# Side-chain replacements in a minibinder against an HD domain-containing protein

The target, an HD domain-containing protein from Hyphomicrobiales: MLHRAAKIAEQAHSGQKEKTGRPYIEHLRRVADSVETLDEKTVAYLHDVVEKGEGWSLERLKQAGFSSSVIAAVDALTKRMDESEEGSILRAASNELALPVKIADLRDNLWQAHQAGIAPDRYETGLSILSDVIARGGHSV

The starting binder, 65 residues long: SIARNFRLFFKPPFKNAKLLLEFLRSFKKHGKITEEIKEIKKEELEYFKKELDPEDFEEYKEIAS

Predicted structure:
């Protein structure tokens, strides 16, 4: 499943670029490398495919054979219409599989922002929200 | 676990000492400074000493104790 997720991400994000101007897949590889479990790495590769990948949906991911837990985590990481940025972050934090991926994603975006000379404030704020959520109510493992 | 998710904030390639101190403040406020988190803080002591001004470094040390 992990290799399938990486292949889908490479194809779906073909021609897309990260903030540094490098291929978008490099962002996904860094996020996947920074998380621990196979499911976390799988979610890391897929986390933007519904939002930024042409022709991909949660149903198509189900048809591709991904587990319900992976699909729920991708859903938790996919922005919704009229959702505030804080609301989006809090929703990701409520899913145990999505949470470590969201931390890694925000950290990588913060690193990219510094590399590209882009204001870091959005990503710093997001990480502060996640830190506070974890401090208030953390999930057991 | 809380400690595993907290450790993700400290992983390379990025560190921002003021931001990490802010995270430690939040954990202290909610009574979440565990022994595992104290060990993570010990591992980063020289980083925080180098990167924080003196007042912030004294706060960092106080949280770590």
């Amino acid at each position: 499943m992990l290799h399938r997720a990486a292949k889908i991400a490479e194809q779906a994000h073909s021609g897309q670029k990260e903030k540094t101007g490098r291929p978008y897949i490099e962002h996904l590889r860094r996020v996947a490398d920074s998380v621990e479990t196979l499911d976390e790495k799988t979610v890391a590769y897929l986390h933007d495919v519904v939002e930024k990948g042409e022709g991909w949906s949660l149903e198509r991911l189900k048809q591709a054979g991904f587990s319900s837990s992976v699909i729920a985590a991708v859903d938790a990481l996919t922005k919704r219409m009229d959702e505030s940025e804080e609301g989006s972050i809090l929703r990701a934090a409520s899913n145990e599989l999505a949470l470590p991926v969201k931390i890694a994603d925000l950290r990588d975006n913060l690193w990219q922002a510094h590399q590209a000379g882009i204001a870091p404030d959005r990503y710093e704020t997001g990480l502060s929200i996640l830190s506070d959520v974890i401090a208030r109510g953390g999930h057991s493992v | 676990s809380i400690a595993r998710n907290f450790r993700l904030f400290f992983k390379p390639p990025f560190k921002n000492a003021k931001l990490l101190l802010e995270f430690l403040r939040s954990f202290k406020k909610h009574g979440k400074i565990t022994e595992e988190i104290k060990e993570i803080k010990k591992e980063e002591l020289e980083y925080f000493k180098k990167e924080l001004d003196p007042e912030d470094f004294e706060e960092y040390k106080e949280i770590a104790s």

The site is mostly helical. The target offers a nonpolar patch (Leu99, Pro100, Ile103, Leu127, Ile134, Ala135), along with Ser131 and the charged Glu36, Glu40, Arg107, Glu124 and Asp132. The binder meets it chiefly with helices 1 and 2 and the loop between them.

All structures and binding effects here are computed, not measured. Each mutant is made from, and compared with, the best design so far, called the incumbent.

## p.Phe27Tyr

Q: What would you expect from p.Phe27Tyr in binder helix 2?

A: Expect weaker binding, so the incumbent stays. Phe27 rests against the target's Ile134 and Ala135, whereas the mutant cannot be placed reliably. The added hydroxyl may be unwelcome on this nonpolar surface.

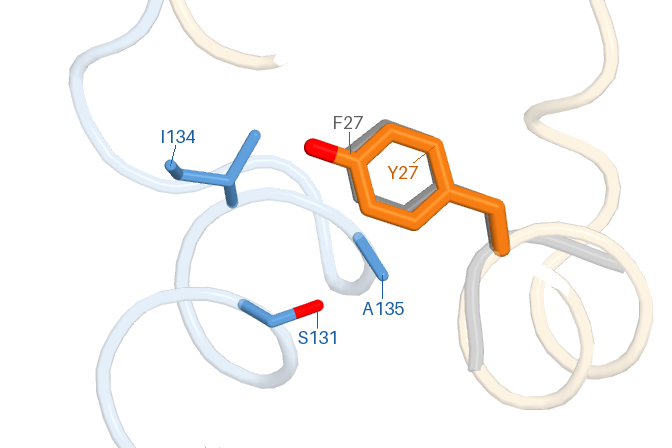
p.Phe27Tyr beside target Ser131, Ile134 and Ala135, with the old side chain gray, the new one orange and target residues blue. Only one of the repeated predictions is pictured each time, with dashes for its possible hydrogen bonds; the description keeps to bonds found in a majority of the models.

## p.Phe9Lys and p.Phe14Met

Q: How do p.Phe9Lys and p.Phe14Met affect complex formation?

A: It is predicted to be strongly disfavoured, and both are dropped. In helix 1, Phe9 touches the target's Ile103, Leu127, Leu130, Ser131 and Ile134, while loop residue Phe14 meets target Leu110 and His114. No dependable arrangement emerges for the mutant. Burying lysine's charge could be costly, but neither replacement is tested alone.

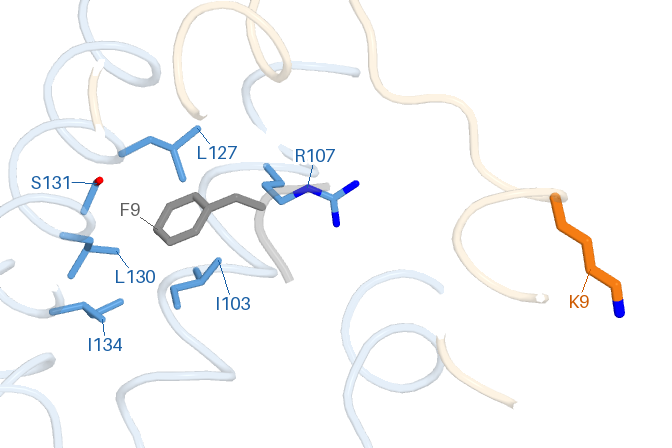
p.Phe9Lys laid onto the earlier pose, near target Ile103, Leu127 and Ile134.

## p.Ser26Leu

Q: With p.Ser26Leu in helix 2, is binding tightened or loosened?

A: Neither, as modelled, so serine stays. A hydrogen bond to the target's Asp132 gives way to packing against that residue, apparently an even trade.

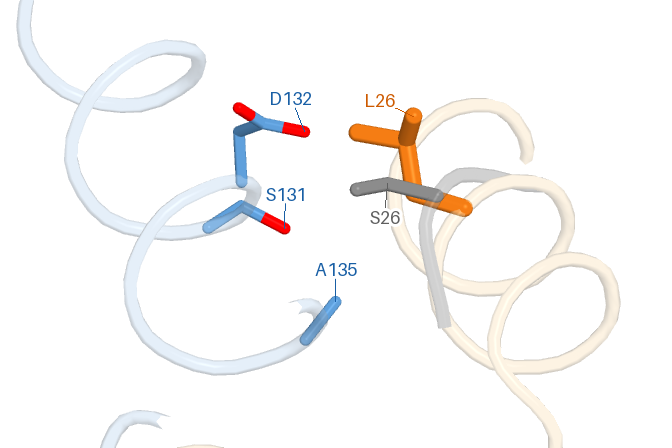
p.Ser26Leu with target Ser131, Asp132 and Ala135.

## p.Phe14Met, p.Phe23His and p.Lys41Leu

Q: What would you expect from combining p.Phe14Met, p.Phe23His and p.Lys41Leu?

A: Expect roughly unchanged binding, and none is kept. Met14 retains target Leu110 and exchanges His114 for Arg107. In helix 2, His23 lies against the target's Leu127, Ser128 and Ser131 as phenylalanine does, suggesting that either ring fits. Position 41, in helix 3, makes no lasting target contact either way.

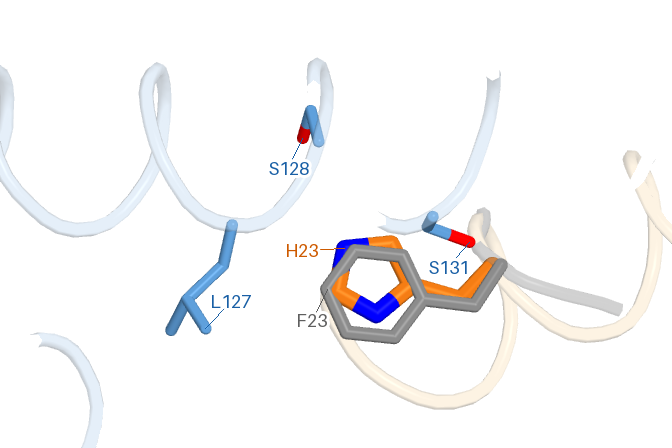
p.Phe23His with target Leu127, Ser128 and Ser131.

## p.Asn5Phe

Q: Can you predict the effect of p.Asn5Phe, in helix 1, on complex formation?

A: It is predicted to be about the same, and the incumbent stands. Asn5 touches the target's Leu99, and the ring also reaches Pro100, Ile103 and Ile134. The contacts do not explain why this wider coverage brings no gain.

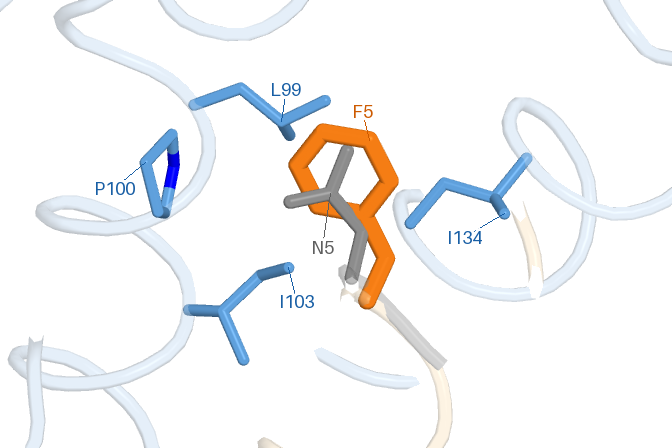
p.Asn5Phe with target Leu99, Pro100, Ile103 and Ile134.

## p.Ser26Thr

Q: Does p.Ser26Thr tighten or loosen binding?

A: It is predicted to tighten it, making this mutant the incumbent. Thr26 sits against target Asp132 without serine's hydrogen bond, and binder His30 now bonds to that aspartate. Binder Asn5 gains contact with target Ile134, and binder Phe27 with target Ser131. Since leucine also touches Asp132 without benefit, threonine's compact branch may help by settling its neighbours.

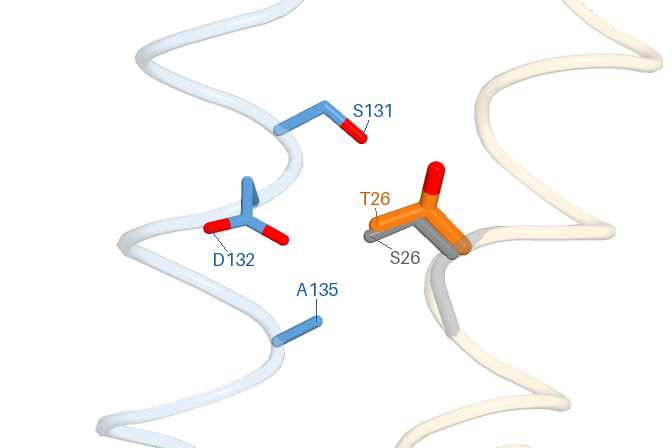
p.Ser26Thr with target Ser131, Asp132 and Ala135.

## p.Ile2Leu

Q: What would you expect from p.Ile2Leu in helix 1?

A: Expect little change in binding, so isoleucine stays. Both isomers touch the target's Ile134. Binder Lys11, Phe23 and Phe27 lose contact with target Ser34, Ser128 and Ser131 respectively, at no evident cost.

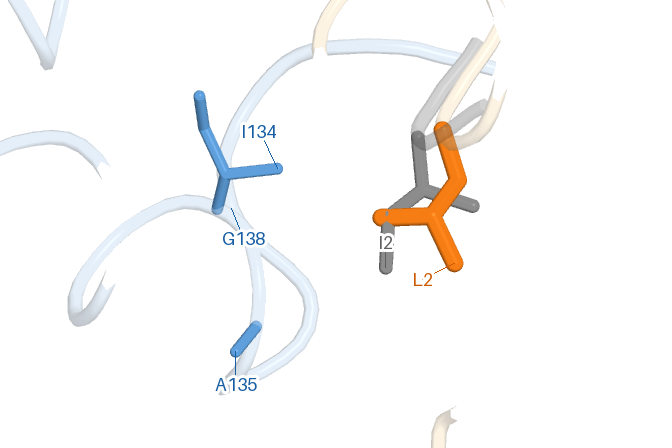
p.Ile2Leu with target Ile134, Ala135 and Gly138.

## p.Lys11Gly

Q: What does p.Lys11Gly, in the loop, do to complex formation?

A: It is predicted to leave it essentially unaffected, and is not adopted. Lysine's contact with target Ser34 disappears, as does binder Phe23's with target Ser128. The hydrogen bond to the target's Arg107 survives, since it comes from the binder's backbone.

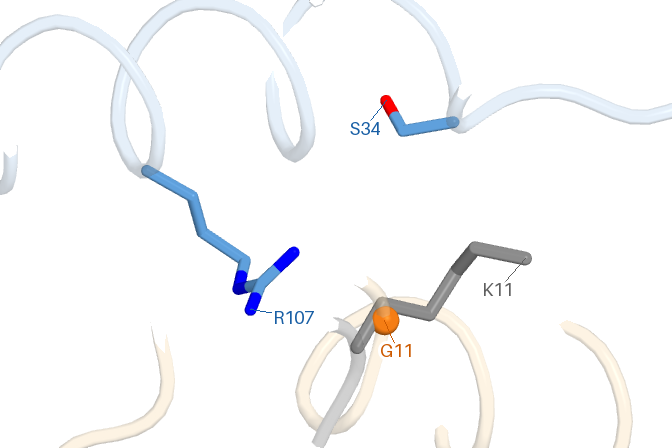
p.Lys11Gly with target Ser34 and Arg107.

## p.Phe14Leu, p.Leu19Met and p.Phe27Asp

Q: With p.Phe14Leu, p.Leu19Met and p.Phe27Asp, is binding tightened or loosened?

A: Greatly loosened, by prediction, and all are discarded. In the incumbent, Phe14 meets target Leu110, Leu19 in helix 2 meets target Glu124, and Phe27 covers target Ser131, Ile134 and Ala135. The mutant's placement is uncertain. A carboxylate on that largely nonpolar surface is a plausible cause, though the other replacements may contribute.

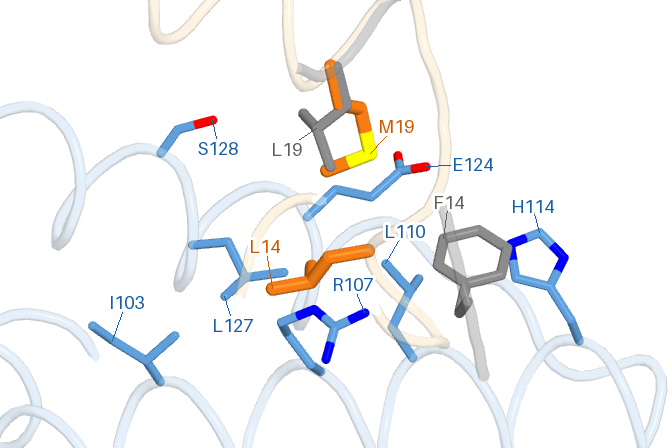
p.Phe14Leu and p.Leu19Met laid onto the earlier pose, near target Leu110, His114 and Glu124.

## p.Pro12Asp and p.Phe27Asn

Q: What would you expect from p.Pro12Asp together with p.Phe27Asn?

A: Expect much weaker binding, so neither is kept. Pro12 only grazes target Arg107, while Phe27 lies on target Ser131, Ile134 and Ala135. The mutant finds no convincing fit. Losing the ring, losing proline's stiffening of the loop, or both could be responsible.

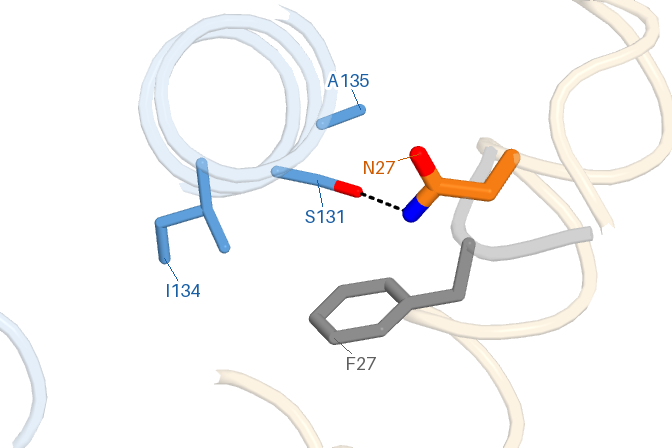
p.Phe27Asn with target Ser131, Ile134 and Ala135.

## p.Asn5Leu

Q: How does p.Asn5Leu affect complex formation?

A: It is predicted to be favoured, and Leu5 joins Thr26 in the incumbent. Asn5 by now touches only the target's Ile134, and leucine adds Leu99, Pro100 and Ile103. Phenylalanine reaches the same residues without gain in the starting design, so shape may matter as well as nonpolar character.

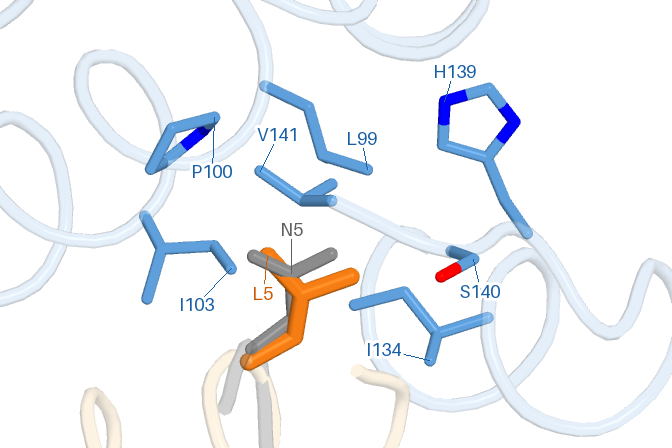
p.Asn5Leu with target Leu99, Pro100, Ile103, Ile134 and Val141.

## p.Phe9Leu

Q: With p.Phe9Leu, is binding tightened or loosened?

A: Tightened, as computed, and Leu9 is carried forward. It keeps the target's Ile103, Leu127 and Ser131, gives up Leu130 and Ile134, and adds a backbone hydrogen bond to Arg107. Binder Lys15 gains target His114, while binder Pro13 and Phe23 lose target Trp111 and Ser128 respectively. The smaller side chain may let the backbone seat better.

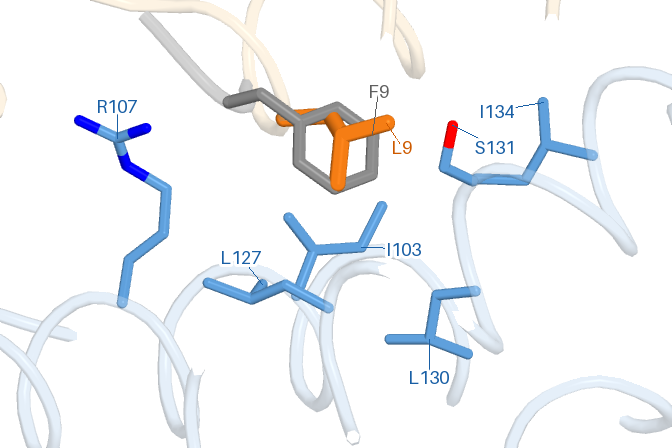
p.Phe9Leu with target Ile103, Arg107, Leu127 and Ser131.

## p.Ile2Leu, p.Lys41Met and p.Glu55Lys

Q: What would you expect from p.Ile2Leu, p.Lys41Met and p.Glu55Lys together?

A: Expect stronger binding, and all three enter the incumbent. Where Ile2 rests on target Ile134, Leu2 only brushes it and His139. Positions 41 and 55, in helices 3 and 4, lack persistent target contacts before and after. Binder Pro13 gains a backbone hydrogen bond to target Arg107, and binder Phe23 regains target Ser128. No single replacement can be credited, especially as p.Ile2Leu alone is neutral in an earlier incumbent.

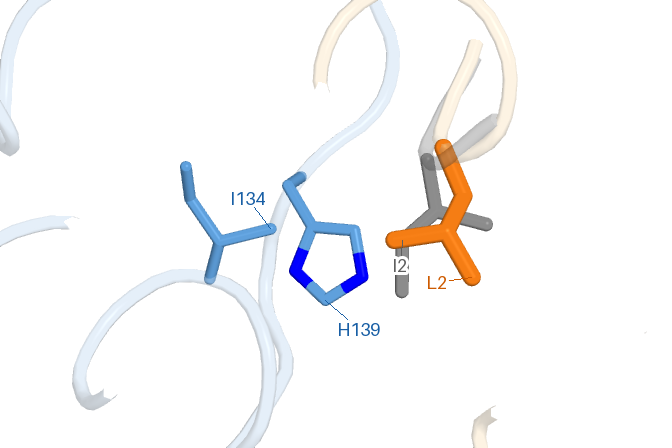
p.Ile2Leu with target Ile134 and His139.

## p.Leu2Ala

Q: What does p.Leu2Ala do to complex formation?

A: It is predicted to disfavour it, so leucine stays. Alanine still skims the target's Ile134 but no longer reaches His139. A longer side chain seems useful, although such light contacts explain little.

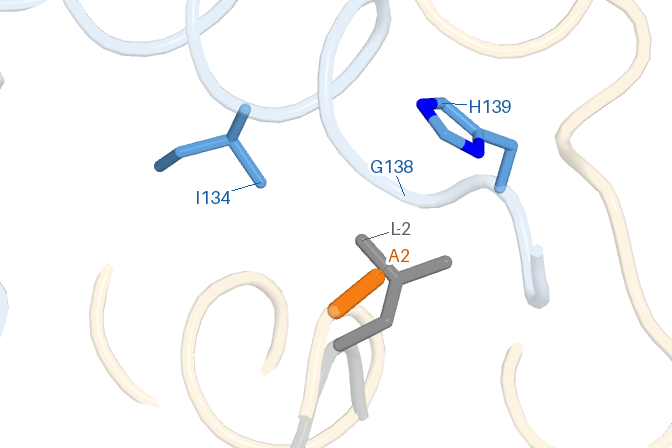
p.Leu2Ala with target Ile134, Gly138 and His139.

## p.Lys11Gly in the current incumbent

Q: With p.Lys11Gly in this background, is binding tightened or loosened?

A: Loosened, by prediction, and lysine is retained. The backbone bond to target Arg107 persists, but binder Phe14 loses target Leu110 and Leu127, and binder Lys15 loses target His114. Binder Glu22 gains a hydrogen bond to target Ser128. Glycine's flexibility, tolerated earlier, may unsettle the loop as it now sits.

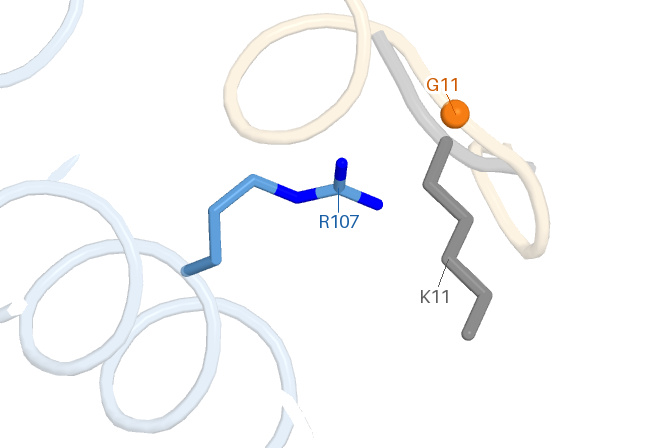
p.Lys11Gly with target Arg107.

## p.Phe10Val and p.Leu20Pro

Q: What would you expect from p.Phe10Val in helix 1 plus p.Leu20Pro in helix 2?

A: Expect stronger binding, and both are adopted. Position 10 hardly reaches target Arg107 with either side chain, and position 20 has no stable target contact. Binder Leu9 loses its bond to target Arg107, and binder Phe14 loses target Leu110 and Leu127. The contacts do not explain the gain, and proline usually strains a helix.

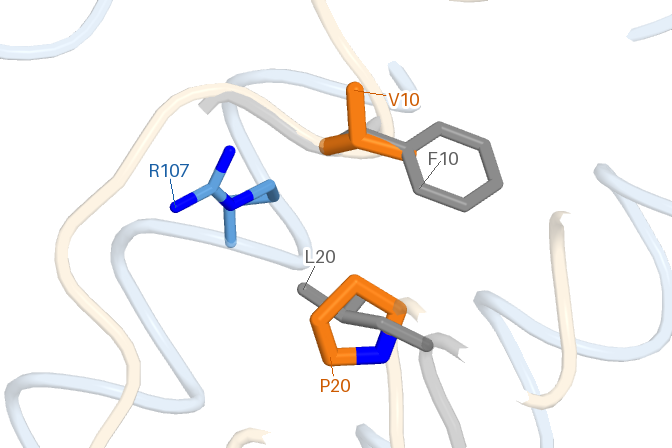
p.Phe10Val and p.Leu20Pro with target Arg107.

## p.Leu9Tyr

Q: Can you predict the effect of p.Leu9Tyr on complex formation?

A: It is predicted to be strongly disfavoured, so leucine stays. Leu9 touches the target's Ile103 and Ser131. Tyrosine adds target Leu127, hydrogen bonds to the backbone of Leu127 and Ser131, and a bond from its own backbone to Arg107. The binder's loop gains contacts with target Leu110, Trp111 and Glu124, but binder Pro13 loses its bond to target Arg107 and binder Phe23 loses target Leu127. The bulky, polar-tipped ring may displace more useful interactions than it adds.

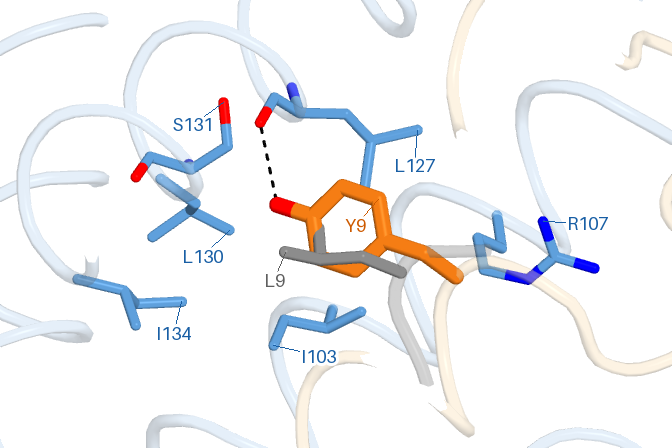
p.Leu9Tyr with target Ile103, Arg107, Leu127 and Ser131.

## The resulting design

The best design overall: SLARLFRLLVKPPFKNAKLPLEFLRTFKKHGKITEEIKEIMKEELEYFKKELDPKDFEEYKEIAS

It carries p.Ile2Leu, p.Asn5Leu, p.Phe9Leu, p.Phe10Val, p.Leu20Pro, p.Ser26Thr, p.Lys41Met and p.Glu55Lys. It is predicted to bind far better than the start, with a confidently modelled interface.

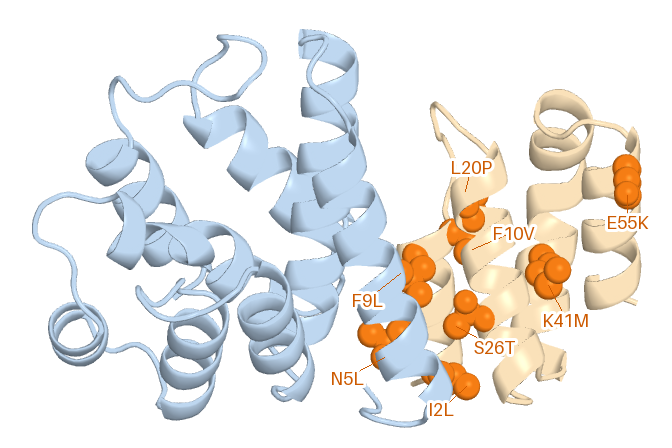
The whole final complex, with the target pale blue, the binder pale orange and the changed side chains as orange spheres.

## What this target wants

The predictions favour leucine at binder positions 5 and 9, over the nonpolar patch around target Ile103, and leucine rather than alanine at 2. On helix 2, they favour Thr26 and His30 beside target Asp132, and Phe27 on target Ile134 and Ala135. A ring at 23 covers target Leu127 and Ser131.

Polar contacts complete the modelled interface. Binder Arg4, never varied, forms salt bridges with target Glu36 and Glu40, and the backbones of binder Leu8, Lys11 and Pro13 hold target Arg107.

The predictions argue against tyrosine at 9 or 27, and against glycine at 11 in the later background. Lysine at 9 and aspartate or asparagine at 27 are also suspect, though tested only in combinations. Overall, they favour well-fitting nonpolar side chains over those that merely touch more of the target.